Substitutions at a nanobody interface with ClpQ

Target, the ATP-dependent protease subunit ClpQ: MSSFHATTIFAVQHKGRSAMSGDGQVTFGQAVVMKHTARKVRKLFNGKVLAGFAGSVADAFTLFEKFEAKLEEYNGNLKRAAVELAKEWRSDKVLRKLEAMLIVMNQDTLLLVSGTGEVIEPDDGILAIGSGGNYALAAGRALKKHAGESMSASEIARAALETAGEICVYTNDQIILEELE

Starting binder, a nanobody of 124 residues: DVQLVESGGGLVQPGGSLRLSCAYSGSTSGLAEMDWYRQAPGKERELVAGISTPRRTGADSTNYADSVKGRFTISRDSAKNTVYLQMNSLKPEDTAVYYCNALFIRGGRYYEYWGQGTQVTVSS

The site on ClpQ included a helical face bearing Lys79, Arg80, Val83 and Lys87, a strand running from Glu118 to Ile120, and an acidic loop containing Glu121, Asp123 and Asp124. All structures and binding effects described here were computed, and however plausible, they remain unmeasured predictions.

Numbering is sequential along each chain and follows no antibody scheme. Substituted residues belong to the binder, and their contact partners to the target. Each candidate was compared with the baseline, the best design up to that point.

Candidate 1 combined Glu33 to Gln in CDR1, Arg56 to Phe in CDR2 and Tyr110 to Leu in CDR3. Glu33 had hydrogen-bonded to Asn77, Arg56 had reached Gln13, Gly16 and the Gln107 backbone, and Tyr110 had lain against Lys79, Leu111 and Val119. Predicted binding was weaker. Gln33 and Phe56 only grazed the target, and Leu110 held Val119 alone. The thinner interface probably accounted for this, though no single substitution could be blamed.

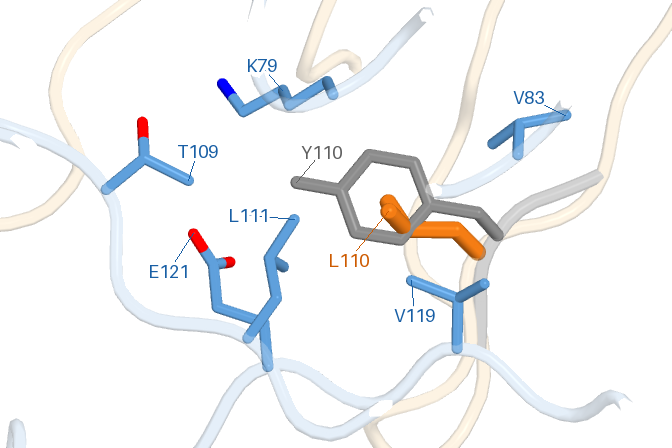
Tyr110 to Leu near the target's Lys79, Leu111 and Val119, with the old side chain gray, the new one orange and target residues blue. These views use one predicted model apiece and draw its polar contacts as dashes; the text counts only contacts that most of the models share.

Candidate 2 changed Arg55 to Val in CDR2, where the arginine had contacted Asp108 and formed a salt bridge with Glu121. It was a better predicted binder and became the baseline. Val55 simply rested against Glu121, while the binder's Pro54 met Asp108 and its framework Asn63 met Asn77. CDR3 also shifted, losing its salt bridge to the target's Glu118. These contacts did not clearly explain the gain; a shorter side chain may have let the loops settle differently.

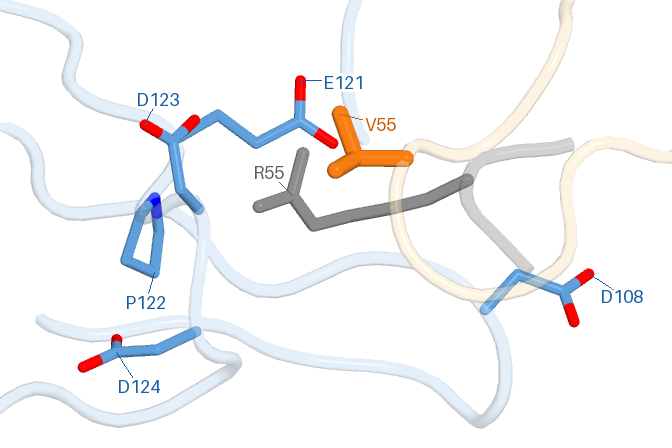
Arg55 to Val beside the target's Asp108, Glu121 and Asp123.

Candidate 3 carried Val55 to Tyr, Ile105 to Val and Tyr110 to Phe. Val55 had touched Glu121, and Ile105 in CDR3 had touched Val119. In this baseline Tyr110 lay against Val83, Lys87 and Val119 and hydrogen-bonded to Arg90. Predicted binding was much weaker. The packing partners stayed the same, but phenylalanine, lacking a hydroxyl, lost the bond to Arg90. That loss could not be separated from the other substitutions.

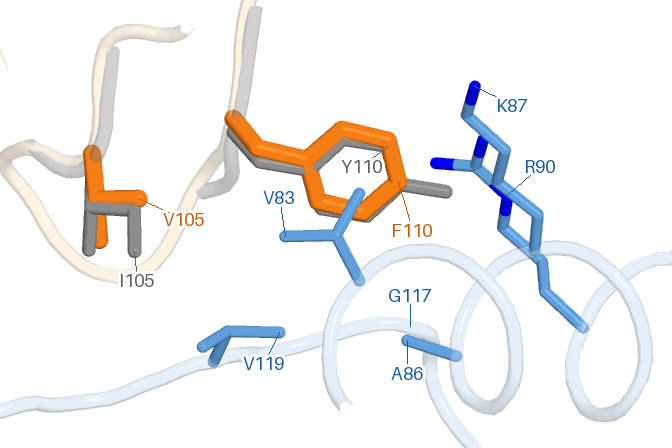
Tyr110 to Phe and Ile105 to Val near the target's Val83, Lys87, Arg90 and Val119.

Candidate 4 tested Tyr110 to Val alone, removing the ring that had reached Val83, Lys87, Arg90 and Val119. The result was a poorer predicted binder. Val110 kept Val83 and Val119 but missed both basic residues, and the binder's Leu103 left Lys79. Valine was probably too short to span this surface, and new CDR2 contacts did not compensate.

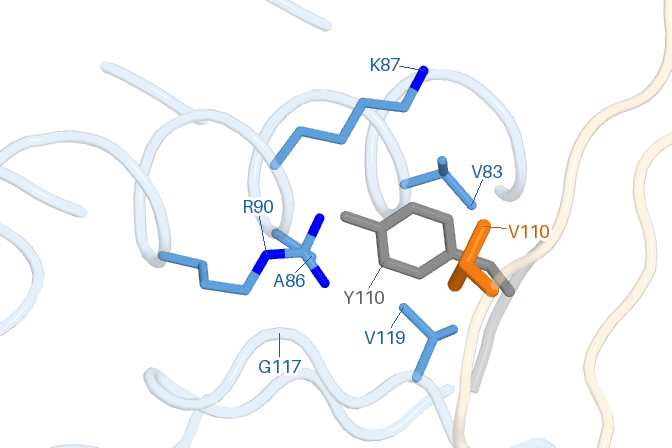
Tyr110 to Val among the target's Val83, Lys87, Arg90 and Val119.

Candidate 5 changed Val55 to Ile, enlarging a side chain that had leaned on Glu121. Predicted binding was essentially unchanged, and the baseline was kept. Ile55 made no lasting contact with the target, which suggested that the valine's packing had contributed little.

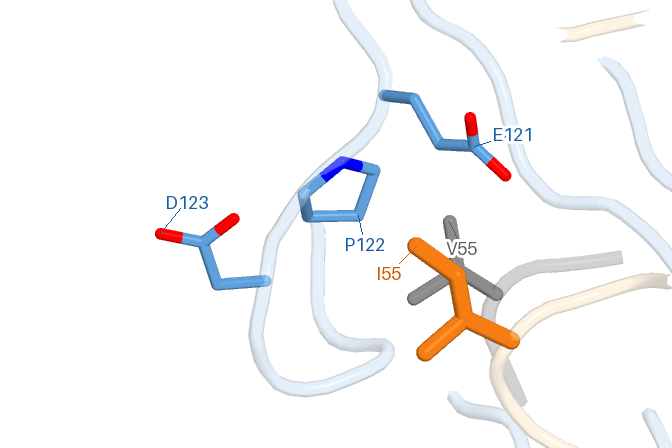
Val55 to Ile near the target's Glu121, Pro122 and Asp123.

Candidate 6 changed Tyr110 to Leu, again replacing the partner of Val83, Lys87, Arg90 and Val119. This was a far poorer predicted binder. Like valine, leucine retained only Val83 and Val119, and the binder's Leu103 again lost Lys79. An aliphatic side chain seemed unable to stand in for tyrosine, although the contacts did not explain why leucine cost more than valine.

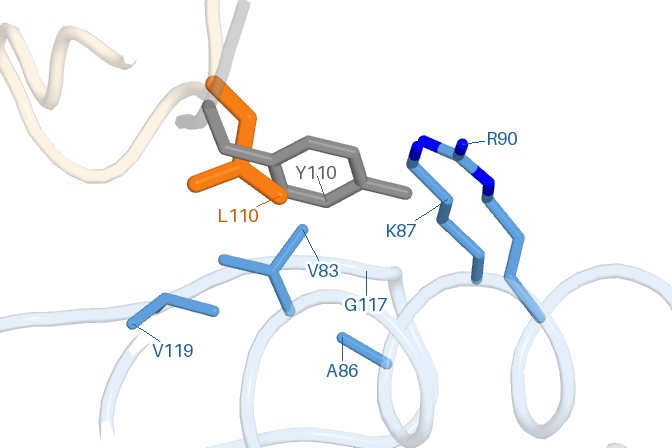
Tyr110 to Leu facing the target's Val83, Lys87, Arg90 and Val119.

Candidate 7 joined Pro54 to Asn and Arg56 to Leu in CDR2 with Leu103 to Phe in CDR3. Pro54 had rested on Asp108, Arg56 had only brushed Gln13 and Asp108, and Leu103 had covered Lys79 and Val83. Predicted binding stayed about level, so none was carried forward. Leu56 settled against Gln13, Asp124 and Gly125, and Phe103 added Arg80. However, Asn54 scarcely reached Asp108 and the binder's Tyr110 lost its packing on Val119, so gains and losses may have cancelled.

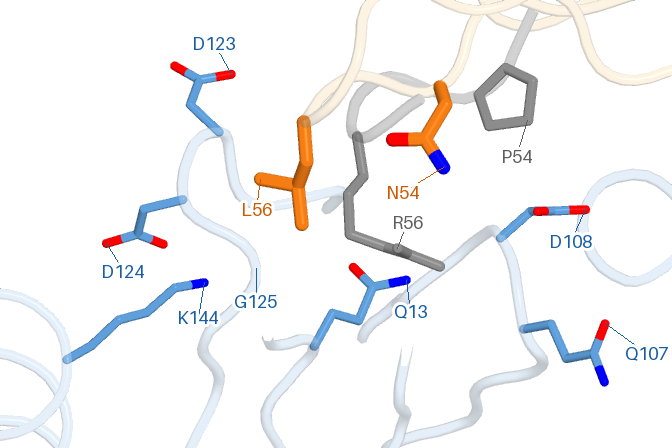
Arg56 to Leu and Pro54 to Asn near the target's Gln13, Asp108, Asp124 and Gly125.

Candidate 8 brought together Glu33 to Arg, Ile105 to Tyr and Gly108 to Val. Glu33 had hydrogen-bonded to Asn77, Ile105 had touched Val119, and Gly108 had paired with Val119 backbone to backbone. Predicted binding was far weaker. The complex could not be placed reliably, leaving no contacts to interpret. A positive charge near the target's Lys79, crowding at its strand and the loss of glycine's flexibility were all possible causes.

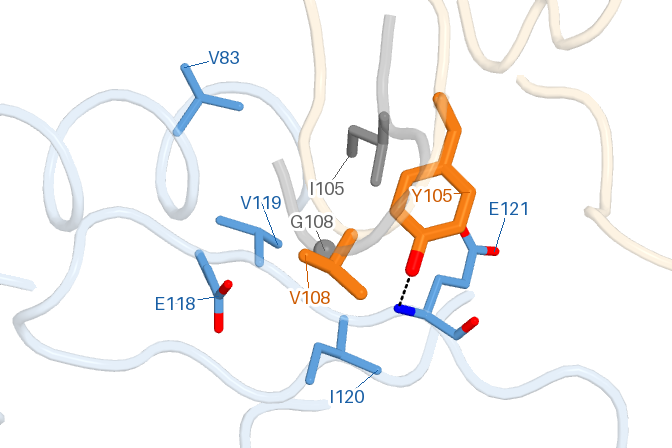
Ile105 to Tyr and Gly108 to Val beside the target's Val119, Ile120 and Glu121.

Candidate 9 changed Ile105 to Arg, replacing a nonpolar contact with Val119. Predicted binding was stronger, and this became the baseline. Arg105 formed a salt bridge with Glu121, the binder's Gly108 returned from Val119 to the Glu121 backbone, and its Arg109 regained a salt bridge with Glu118. A long, basic side chain apparently suited this acidic edge well enough to offset the like charge of the target's nearby Lys79.

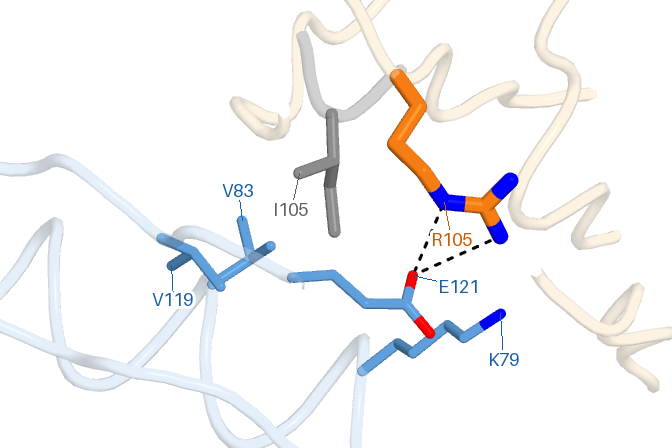
Ile105 to Arg near the target's Lys79, Val119 and Glu121.

Candidate 10 altered CDR2 with Thr53 to Val, Pro54 to Asn and Arg56 to Leu. The Thr53 backbone had hydrogen-bonded to Lys79, Pro54 had no consistent partner, and Arg56 had skimmed Asp123 and Asp124. The candidate was a better predicted binder, and all three substitutions entered the baseline. Val53 preserved the backbone bond, Asn54 hydrogen-bonded to the Asp108 backbone, and Leu56 lay against Gln13, Asp124 and Gly125. The binder's Arg105 also extended to Asp123. A closer fit along the acidic loop was a plausible reason, but the credit belonged to the set.

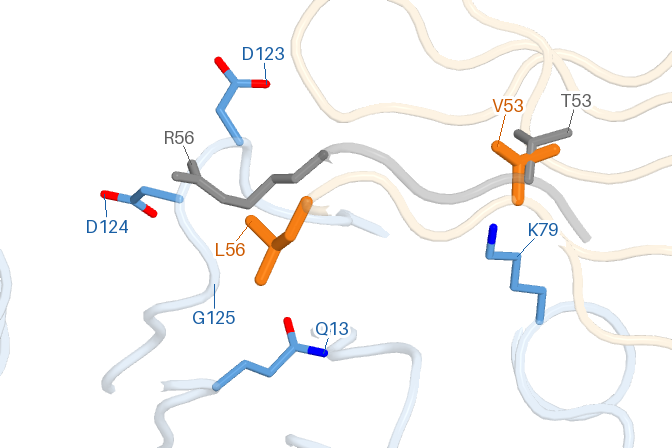
Arg56 to Leu and Thr53 to Val with the target's Gln13, Lys79, Asp124 and Gly125.

Candidate 11 changed Leu56 to Arg, undoing the substitution that had covered Gln13, Asp124 and Gly125. It was a comparable predicted binder, and leucine was retained. Arg56 gave up the loop contacts but packed and hydrogen-bonded with Gln13. The position appeared to accept either chemistry, so Leu56 alone was unlikely to explain the preceding gain.

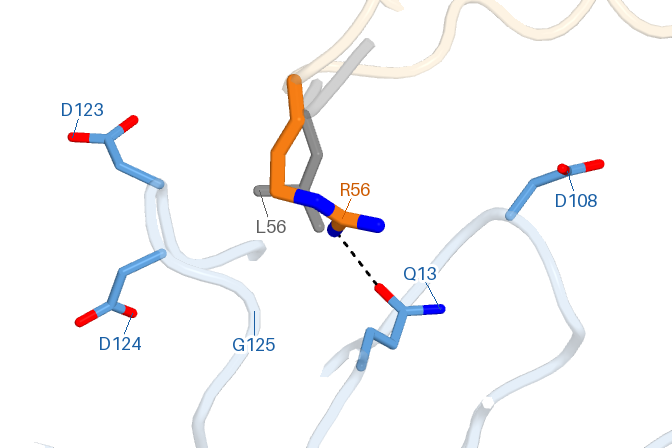
Leu56 to Arg near the target's Gln13, Asp124 and Gly125.

Candidate 12 changed Ala32 to Pro in CDR1, where the alanine backbone had hydrogen-bonded to Lys79. Predicted binding became much weaker. Pro32 held no stable contact, and the binder's Arg105 lost its salt bridge with Glu121, although its Glu33 and Tyr110 made new polar contacts with Lys79. Proline restricts the backbone and lacks an amide hydrogen, so it probably disturbed how this loop sat.

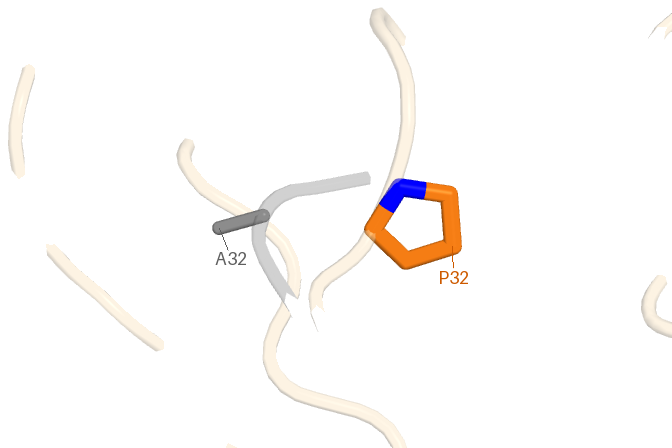
Ala32 to Pro, with the old binder laid onto the new pose and no target residue near enough to be drawn.

Candidate 13 combined Leu103 to Gly, Arg105 to Lys and Arg109 to Gly, all in CDR3. Leu103 had touched Val83, Arg105 had paired with Glu121 and Asp123, and Arg109 had paired with Glu118 and lain against Ile120. It was a much poorer predicted binder, with no dependable bound arrangement. The glycines removed interacting side chains and may have loosened the loop. Whether lysine alone could serve at position 105 remained open.

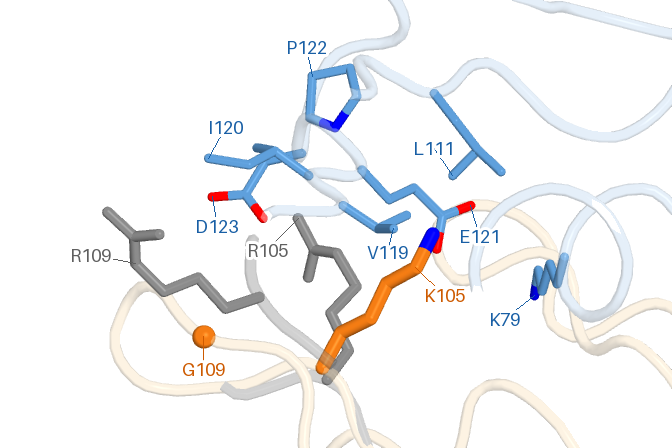
Arg105 to Lys and Arg109 to Gly, laid onto the baseline pose near the target's Ile120, Glu121 and Asp123.

Candidate 14 tested Tyr110 to Phe by itself. In this baseline the ring lay among Lys79, Leu111, Val119 and Glu121, with a hydrogen bond to Glu121. Predicted binding hardly changed, and tyrosine stayed. Phe110 kept the same packing partners without that bond. The hydroxyl therefore seemed dispensable in this arrangement, which differed from the Arg90-facing one that preceded candidate 3.

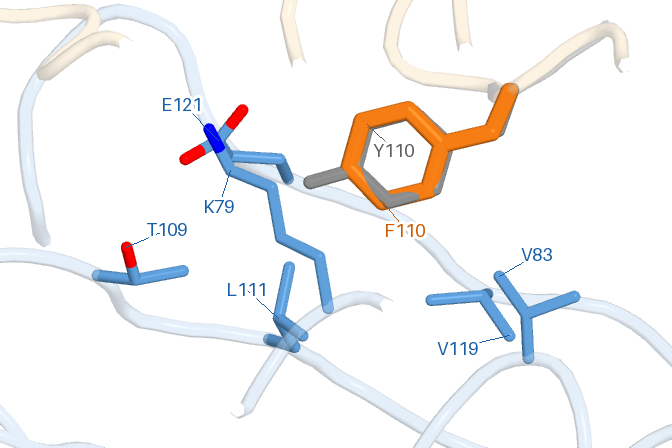
Tyr110 to Phe among the target's Lys79, Leu111, Val119 and Glu121.

Candidate 15 changed Leu103 to Pro, at a residue that had rested on Val83. Predicted binding was far weaker, and no trustworthy pose emerged. Proline may have distorted the backbone at the base of CDR3, besides removing leucine's reach, but there were no contacts to confirm this.

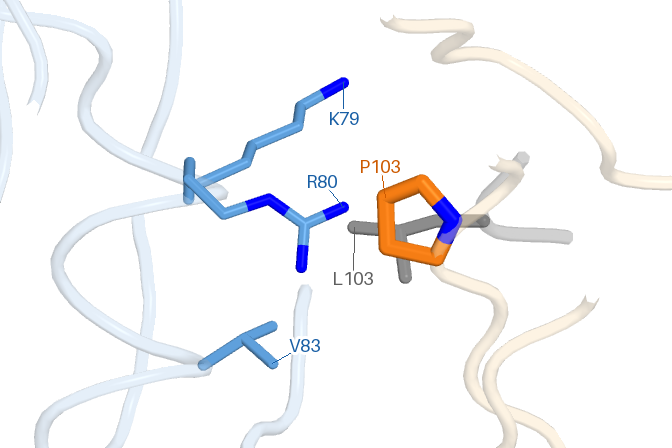
Leu103 to Pro, laid onto the baseline pose beside the target's Lys79, Arg80 and Val83.

Candidate 16 changed Tyr110 to His, exchanging the ring that had touched Lys79, Leu111, Val119 and Glu121. The outcome was a poorer predicted binder. His110 hydrogen-bonded to Glu121 and the Val119 backbone but lost Lys79 and Leu111, and the binder's Arg105 lost its salt bridge with Glu121. Taken with the phenylalanine result, this suggested that a broad, nonpolar ring mattered more here than hydrogen bonding.

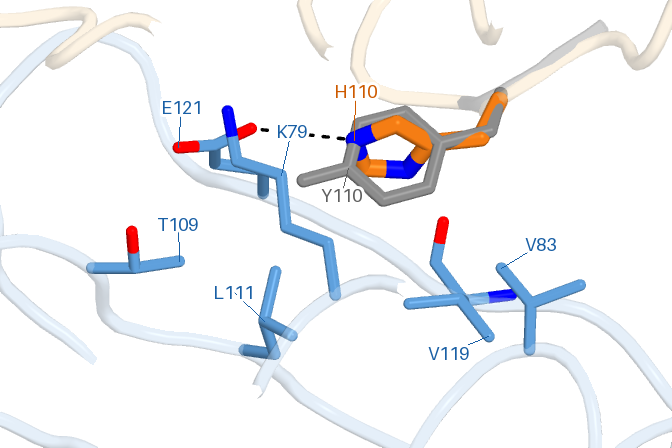
Tyr110 to His near the target's Lys79, Leu111, Val119 and Glu121.

Candidate 17 changed Ser52 to Leu in CDR2, where the serine had sat against Lys79. Predicted binding was much weaker. Leu52 made only a glancing contact with Asn77, while the binder's Asn54 lost its bond to Asp108 and its Arg105 lost the salt bridge with Glu121. The space beside Lys79 was probably too tight for leucine, so that the surrounding loops shifted.

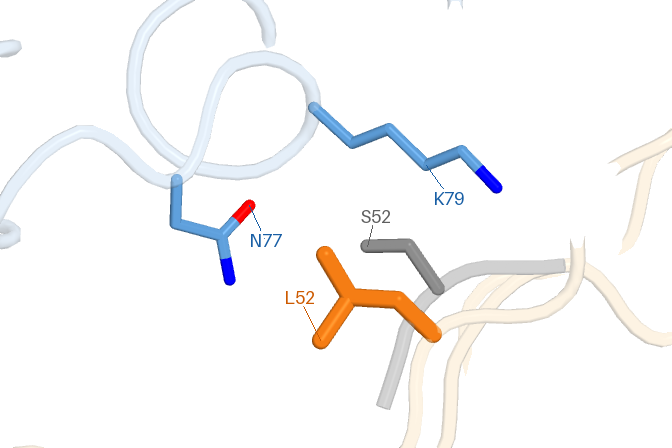
Ser52 to Leu beside the target's Asn77 and Lys79.

The best design was candidate 10, a far better predicted binder than the start, with a confidently modelled interface. It carried Thr53 to Val, Pro54 to Asn, Arg55 to Val, Arg56 to Leu and Ile105 to Arg.

Its sequence was: DVQLVESGGGLVQPGGSLRLSCAYSGSTSGLAEMDWYRQAPGKERELVAGISVNVLTGADSTNYADSVKGRFTISRDSAKNTVYLQMNSLKPEDTAVYYCNALFRRGGRYYEYWGQGTQVTVSS

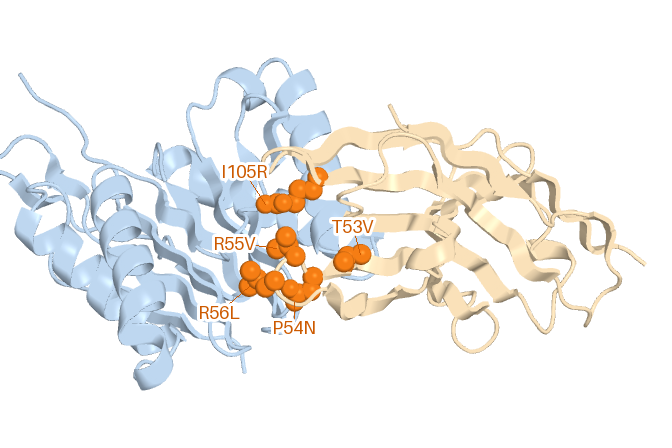
The whole final complex, with the target pale blue, the binder pale orange and side chains differing from the start as orange spheres.

The predictions favored a binder that matched charge on both sides of the site. On the acidic side, the binder's Arg105 paired with Glu121 and Asp123, its Arg109 paired with Glu118, and its Gly108 backbone bonded to Glu121. On the basic helix, its Asp35 and Glu112 paired with Arg80, supported by hydrogen bonds from its Tyr37 and Asn101, and Glu112 also reached Lys87. These Arg80 contacts were never varied, so their importance was inferred from the structure alone.

Between the charges, the predictions favored tyrosine or phenylalanine at binder position 110, over the target's Leu111 and Val119, and a nonpolar side chain such as leucine at 103, against Val83. Around the target's Lys79, they favored a small residue at 52 and intact backbone bonds from 32 and 53. Position 55 did better with valine or isoleucine than with arginine, despite the lost salt bridge, while 56 accepted leucine or arginine. They disfavored proline at 32 or 103, a bulky residue at 52, an aliphatic side chain or histidine at 110, and combined substitutions that stripped CDR3 of its side chains.